# Fitting two helices against a Rieske domain

How does a binder cover exposed aromatic rings and leucines while satisfying the polar groups between them? That was the problem posed by this site on a Rieske domain-containing protein from Thioflexithrix psekupsensis.

The target sequence was: MTQLDTDWLPLAELYQIPEQGCLFILVNDDLLLVGREGENVHCFEAKCPHLGYSLELGQVNGDSITCPFHKYRFSLKDGHCRNAICDNLTRYEVKIENQHAFVKFNR

Our 92-residue minibinder started as: SRELEIRETIQEIMKVKVSQWVTRQQKVLNKEYIKEYGKMIKEIKDKDSKLYKFTVKDRKEIKKMLKKLAKREVRVDKELEELLKELEKLLN

A model of the two together, with the target as the first chain:
Amino acid sequence: MTQLDTDWLPLAELYQIPEQGCLFILVNDDLLLVGREGENVHCFEAKCPHLGYSLELGQVNGDSITCPFHKYRFSLKDGHCRNAICDNLTRYEVKIENQHAFVKFNR
Amino acid sequence: SRELEIRETIQEIMKVKVSQWVTRQQKVLNKEYIKEYGKMIKEIKDKDSKLYKFTVKDRKEIKKMLKKLAKREVRVDKELEELLKELEKLLN
């Protein structure tokens, strides 16, 4: 049985997702950060994996975001931590239908 | 146009609501960390250890952030109130 624990939930219309920086969206009490390169959309949990601090309080610099606590920096393209030994951001699968982005929760 | 203004106001309201939620959740988390770090500081026996010094420093930074979050909450709550009033005007 492989289906009942996955849902596609609406995120945003493509035009609402910035090509520089990111958009923060609440989905079922999970804060997500969303960005794009053209029609290629990326979605991550907006939570620093170190102490769970919200990245919405952080600083966006080009294609990275810096956690406000301990200054861990993550790529907005792939969620990888760039400047320390720290777990990467949790990444979510995204699909685009009719200029609208949807996110898949795997759990 | 009036329709464009309505759309822009709704978009801003949505962004500010996210900021409000984050601010309130982070305040709760910081208050909990301040308590937990306080317990850790009392239980660390070697007051010259790196662990002790980092724990004390981190607790101080968490308290500083909590003060900033309290100020942010006031600003964000007021901003949301003003946007909701603006939207009401645009719809009437």
């Amino acid at each position: 049985m492989t289906q009942l624990d996955t849902d596609w939930l609406p995120l945003a219309e493509l035009y609402q997702i910035p090509e520089q920086g990111c958009l923060f969206i609440l989905v079922n009490d999970d804060l997500l950060l969303v960005g794009r390169e053209g029609e290629n959309v990326h979605c991550f949990e907006a939570k620093c994996p170190h102490l769970g601090y919200s990245l919405e309080l952080g600083q966006v610099n080009g294609d990275s975001i810096t956690c406000p606590f301990h200054k861990y920096r993550f790529s907005l393209k792939d969620g990888h931590c760039r400047n320390a030994i720290c777990d990467n951001l949790t990444r979510y699968e995204v699909k685009i239908e009719n200029q609208h982005a949807f996110v898949k929760f795997n759990r | 146009s009036r329709e464009l203004e309505i759309r822009e106001t709704i978009q801003e309201i949505m962004k500010v609501k996210v900021s409000q939620w984050v601010t309130r959740q982070q305040k709760v988390l910081n208050k909990e960390y301040i308590k937990e770090y306080g317990k850790m500081i009392k239980e660390i026996k070697d007051k010259d250890s790196k662990l002790y010094k980092f724990t004390v420093k981190d607790r101080k930074e968490i308290k500083k952030m909590l003060k900033k979050l309290a100020k942010r909450e006031v600003r964000v709550d007021k901003e949301l109130e003003e946007l909701l009033k603006e939207l009401e005007k645009l719809l009437n």

Every structure and every shift in binding here came from computation, not measurement. Each step changed the binder's baseline, meaning the best design up to that point.

## Around the target's Tyr53

We began on the first helix, where binding after valine in place of Gln26 and phenylalanine in place of Tyr33 was predicted to be much weaker. Gln26 had hydrogen-bonded to the target's Ser54 backbone and rested on Tyr53 and Leu57, while Tyr33 had bonded to the target's Leu51 backbone. Neither new side chain could hydrogen-bond or kept a steady contact, and the binder shifted.

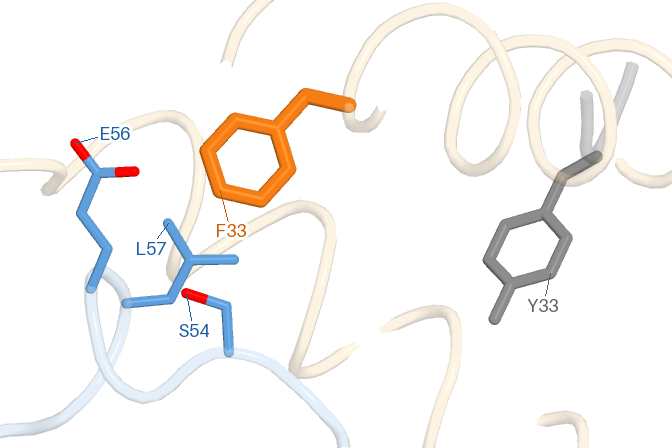
Phenylalanine in place of Tyr33 near target Ser54, Glu56 and Leu57, with the old binder overlaid on the new pose (old side chain gray, new orange, target blue). Each close-up shows one of several predicted models, with close polar atoms joined by dashes; the text follows the consensus of the predictions, so the two can differ.

It seemed that serine in place of both Tyr33 and Leu69 left predicted affinity lower. Ser33 only grazed the target's Tyr53, and Ser69, on the second helix, lost the target's Leu57. Serine was probably too short to cover these hydrophobic surfaces.

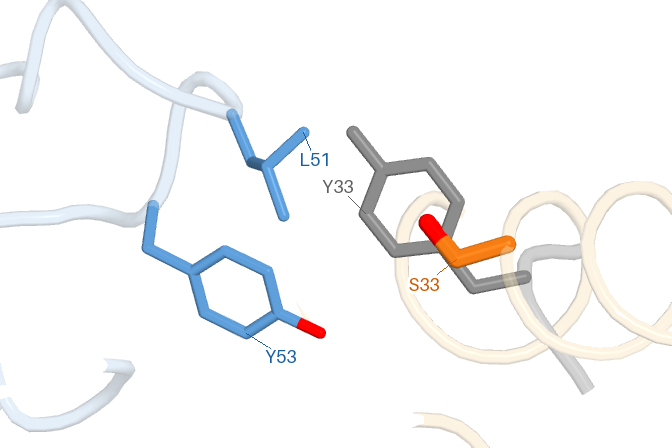
Serine in place of Tyr33, with target Leu51 and Tyr53.

When we introduced aspartate in place of Gln11 and leucine in place of Ile62, the prediction was tighter binding. Gln11 had only brushed the target's Tyr15 and Gln16, whereas Asp11, a good acceptor, hydrogen-bonded to both. Leu62 still lay against the target's Phe69, and binder Lys15 and Val18 gained contacts with target Leu23 and Phe24. The new bonds plausibly helped, though neither change was tested alone. This became the baseline.

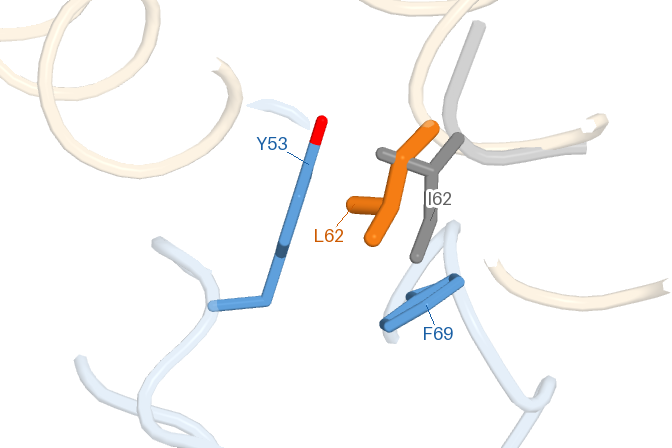
Leucine in place of Ile62, with target Tyr53 and Phe69.

Asparagine in place of Gln26, with isoleucine in place of Tyr33, was expected to lower affinity. The shorter amide kept its bond to the target's Ser54 but lost Tyr53, and Ile33 touched the target's Leu51 without bonding to it. Farther away, binder Asp11 lost its hydrogen bonds.

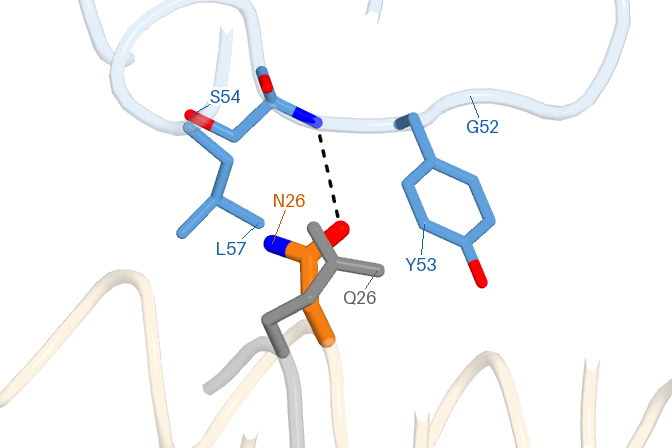
Asparagine in place of Gln26, with target Tyr53, Ser54 and Leu57.

Modelled binding after leucine in place of Tyr33 and phenylalanine in place of Leu62 was about the same. Leu33 let go of the target's Leu51, while the larger Phe62 spread across target Leu51, Tyr53 and Phe69. Gain may have offset loss, and the baseline stood.

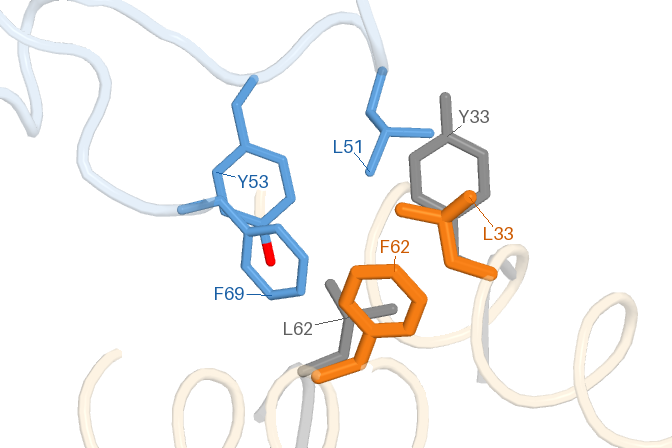
Phenylalanine in place of Leu62 and leucine in place of Tyr33, with target Leu51, Tyr53 and Phe69.

## The margins of the site

Lysine in place of Gln25 and arginine in place of Lys89 seemed to leave predicted affinity roughly where it was. Neither position had engaged the target steadily. Lys25 only skimmed the target's Asp29, despite their opposite charges, and Arg89 found no partner.

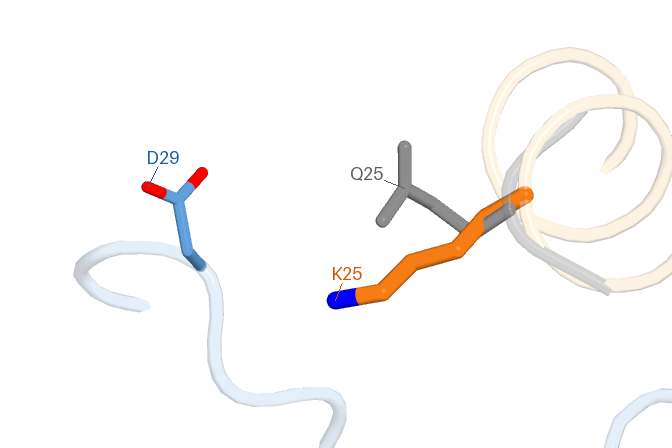
Lysine in place of Gln25, with target Asp29.

With tryptophan in place of Tyr37 and alanine in place of Glu61, the calculation showed essentially steady binding. Trp37 lost a faint contact with the target's Leu51, and Ala61 scarcely reached the target's Phe69, where Glu61 had rested. Both contacts appeared dispensable.

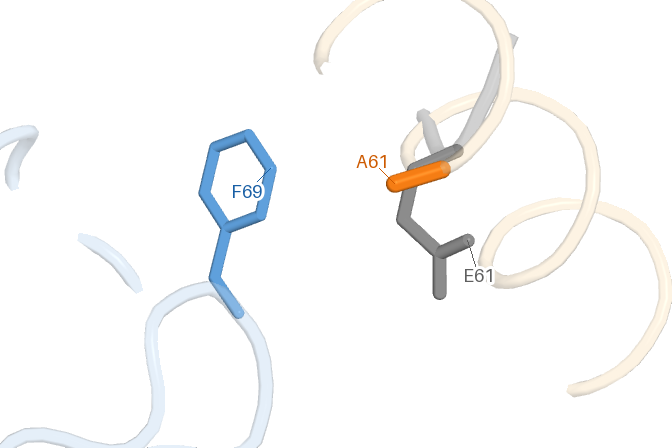
Alanine in place of Glu61, with target Phe69.

## The hydrophobic face and its neighbours

Aspartate in place of Glu8, with leucine in place of Met65, was expected to raise affinity. Position 8 made no steady contact either way, and Leu65 met the same target residues as methionine: Tyr53, Pro68 and Phe69. The contacts did not explain the gain, although leucine's lower flexibility might have helped. This became the baseline, carrying Asp8, Asp11, Leu62 and Leu65.

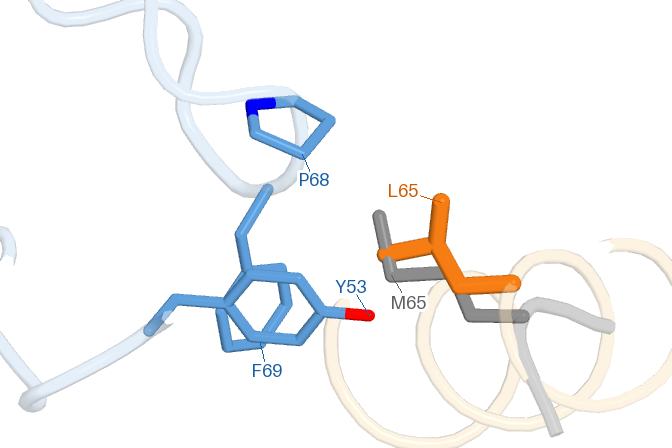
Leucine in place of Met65, with target Tyr53, Pro68 and Phe69.

Predicted binding after methionine in place of Gln26 and tyrosine in place of Leu62 was far weaker. Tyr62 added contact with the target's Tyr53, and Met26 stayed against the target but gave up the Ser54 hydrogen bond. Binder Lys15, Val18 and Val22 lost their respective contacts with target Leu23, Phe24 and Leu31. Extra local packing apparently could not compensate.

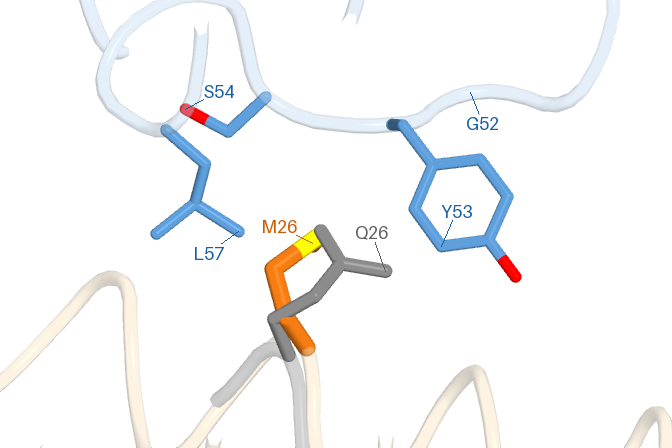
Methionine in place of Gln26, with target Tyr53, Ser54 and Leu57.

Valine in place of Asp11 and phenylalanine in place of Val18 appeared to leave computed affinity much lower. No reliable bound structure emerged, so explanations were tentative. Valine could not reproduce the bonds to target Tyr15 and Gln16, and a ring might have crowded the target's Phe24.

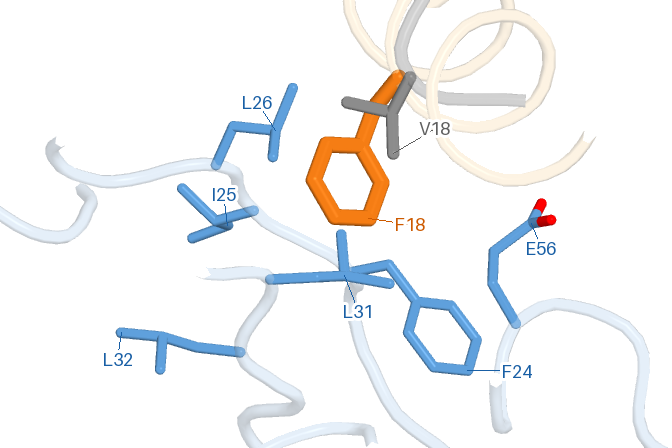
Phenylalanine in place of Val18, overlaid on the baseline pose near target Phe24, Leu26 and Leu31.

When we put isoleucine in place of both Leu62 and Leu65, we saw far looser predicted binding, with the placement uncertain. The leucines had covered the target's Phe69, with Leu65 also reaching Tyr53 and Pro68. Branching near the backbone might have spoiled that fit, though the starting design had accommodated Ile62.

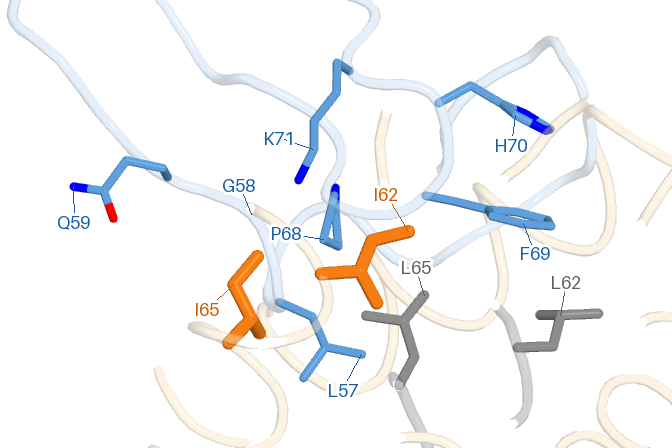
Isoleucine in place of Leu62 and Leu65, overlaid on the baseline pose near target Pro68, Phe69 and His70.

Asparagine in place of Asp58, with isoleucine in place of Glu61, was expected to lower affinity sharply, and gave no dependable complex. Both acids had lain against the target's Phe69, and Asp58 had hydrogen-bonded to its His70. Since position 61 had tolerated alanine, suspicion fell on losing Asp58's carboxylate, though isoleucine was not cleared.

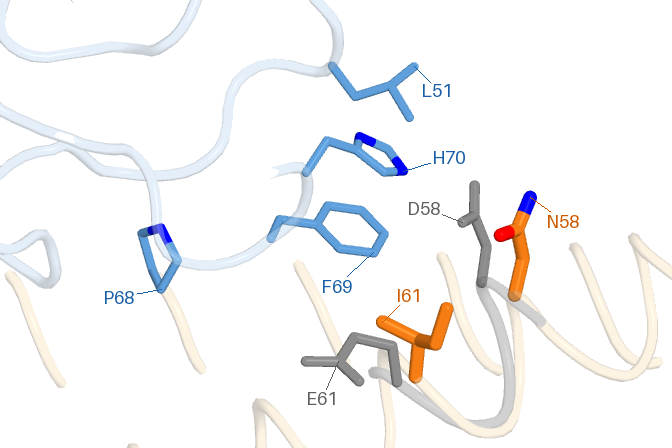
Asparagine in place of Asp58 and isoleucine in place of Glu61, overlaid on the baseline pose near target Phe69 and His70.

Binding after leucine in place of Val22 and glutamate in place of Leu69 was modelled as much weaker, with no trustworthy arrangement. Both original residues had touched the target's Leu57. Leucine might have overfilled valine's space by target Leu31 and Glu56, while glutamate put charge where a hydrophobic contact had been.

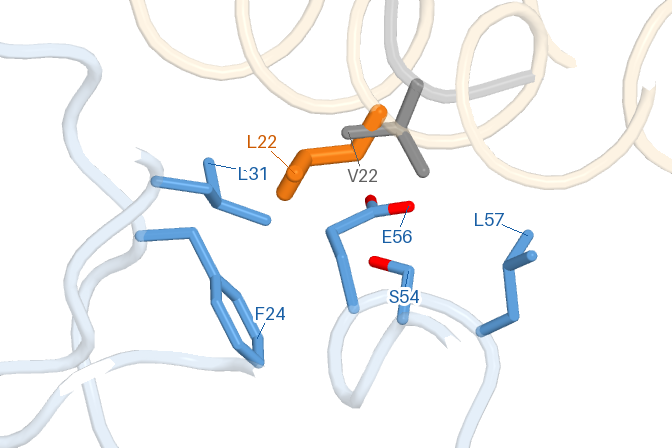
Leucine in place of Val22, overlaid on the baseline pose near target Leu31, Glu56 and Leu57.

## Polar groups along the interface

Arginine in place of Tyr37 and lysine in place of Arg72 seemed to leave predicted affinity far lower, and the binder's position unresolved. Arg72 had formed a salt bridge with the target's Glu56, while Tyr37 had been marginal. Lysine kept the positive charge, so the old contacts hardly explained a loss this large.

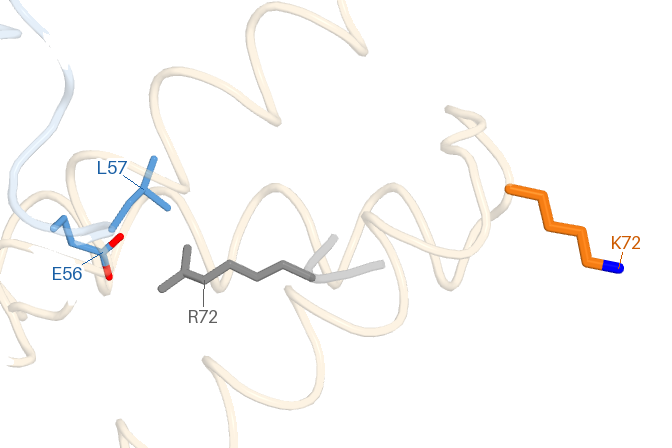
Lysine in place of Arg72, overlaid on the baseline pose near target Glu56 and Leu57.

On introducing aspartate in place of Asn30 and methionine in place of Leu65, we saw much looser computed binding, without a convincing complex. Asn30 had rested on and hydrogen-bonded to the target's Tyr53. Methionine had fitted in earlier designs, so a charge beside that ring was the likelier problem.

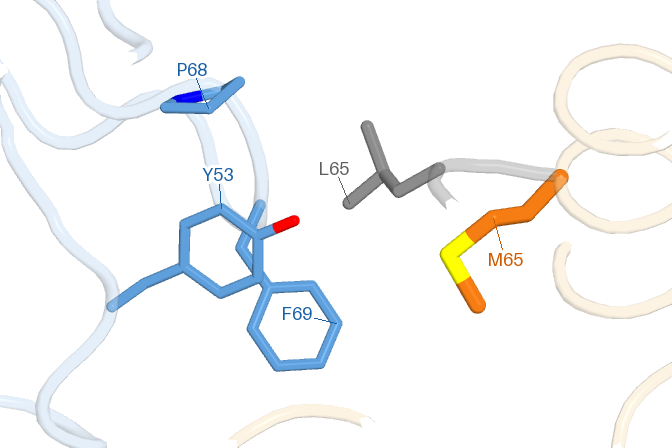
Methionine in place of Leu65, overlaid on the baseline pose near target Tyr53, Pro68 and Phe69.

Tyrosine in place of Trp21, with lysine in place of Arg72, was expected to reduce affinity. Tyr21 still touched the target's Leu26, and Lys72 kept both the salt bridge to target Glu56 and the contact with Leu57. Unchanged partners left the decline unexplained, but Lys72 evidently did not prevent docking by itself.

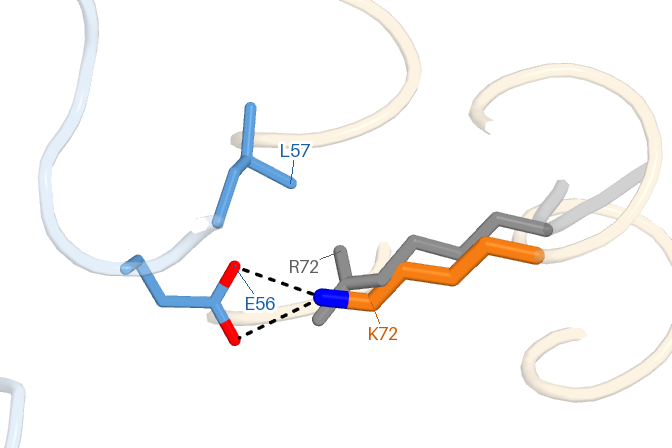
Lysine in place of Arg72, with target Glu56 and Leu57.

Predicted binding after arginine in place of Ile10 and glutamine in place of Glu61 was about the same. Position 10 stayed out of steady contact. Gln61 remained on the target's Phe69 and added a hydrogen bond to its Pro68 backbone, without evident benefit, so neither change was kept.

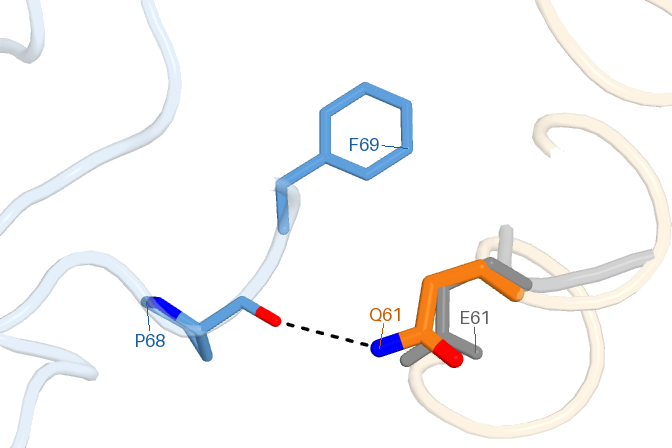
Glutamine in place of Glu61, with target Pro68 and Phe69.

Phenylalanine in place of Val18 and leucine in place of Asp58 appeared to leave modelled affinity much lower, with the docking in doubt. Leucine could not hydrogen-bond to the target's His70, and crowding at its Phe24 was again possible. Either could have been responsible.

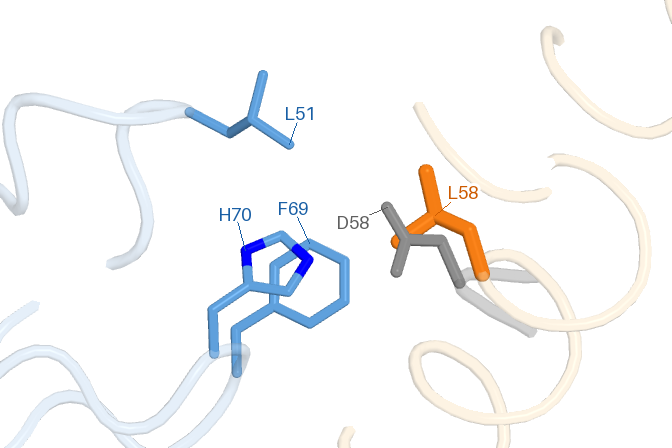
Leucine in place of Asp58, overlaid on the baseline pose near target Leu51, Phe69 and His70.

With lysine in place of Gln26 and isoleucine in place of Leu62, the forecast was far looser binding and no credible placement. Lysine brought charge to where a neutral amide had fitted among target Tyr53, Ser54 and Leu57. That looked the likelier cause, although Ile62 beside the target's Phe69 could have contributed.

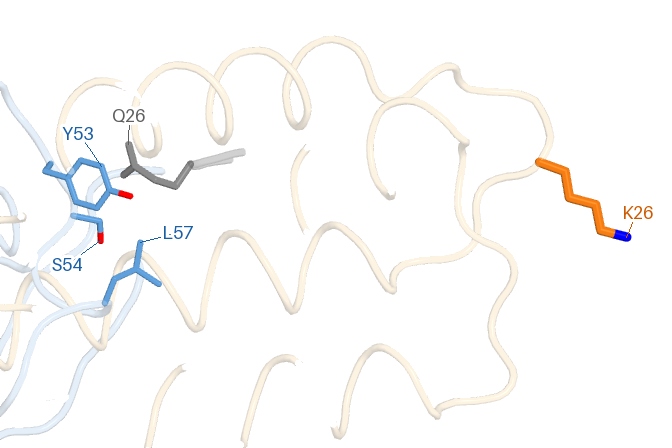
Lysine in place of Gln26, overlaid on the baseline pose near target Tyr53, Ser54 and Leu57.

## The whole interface

The best design carried aspartate in place of Glu8 and Gln11, and leucine in place of Ile62 and Met65. It was predicted to bind more tightly than the start, through a confidently modelled interface.

Its sequence was: SRELEIRDTIDEIMKVKVSQWVTRQQKVLNKEYIKEYGKMIKEIKDKDSKLYKFTVKDRKELKKLLKKLAKREVRVDKELEELLKELEKLLN

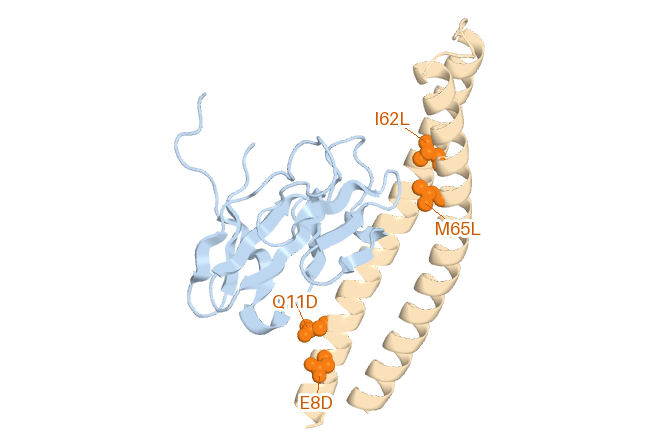
The final complex, with the target pale blue, the binder pale orange and the changed side chains as orange spheres.

So what did this target want? Changes always came in pairs, making single-position preferences inferences. The predictions favored a hydrophobic face: binder Leu62 and Leu65 over the target's Phe69 loop, compact Val18 and Val22 against target Phe24 and Leu31, Trp21 on target Leu26, and Leu69 on target Leu57.

Around that face, they favored matched polar groups: neutral amides at binder 26 and 30 for the target's Ser54 backbone and Tyr53, aspartate at 11 for target Tyr15 and Gln16, aspartate at 58 for target His70, and Ser19 and Arg72 for target Glu56. Binder positions 10, 25, 61 and 89 appeared more forgiving. The predictions argued against extra bulk at binder 18 or 22, charge at 26, 30 or 69, isoleucine at both 62 and 65, and giving up Gln26's hydrogen bond for more hydrophobic contact.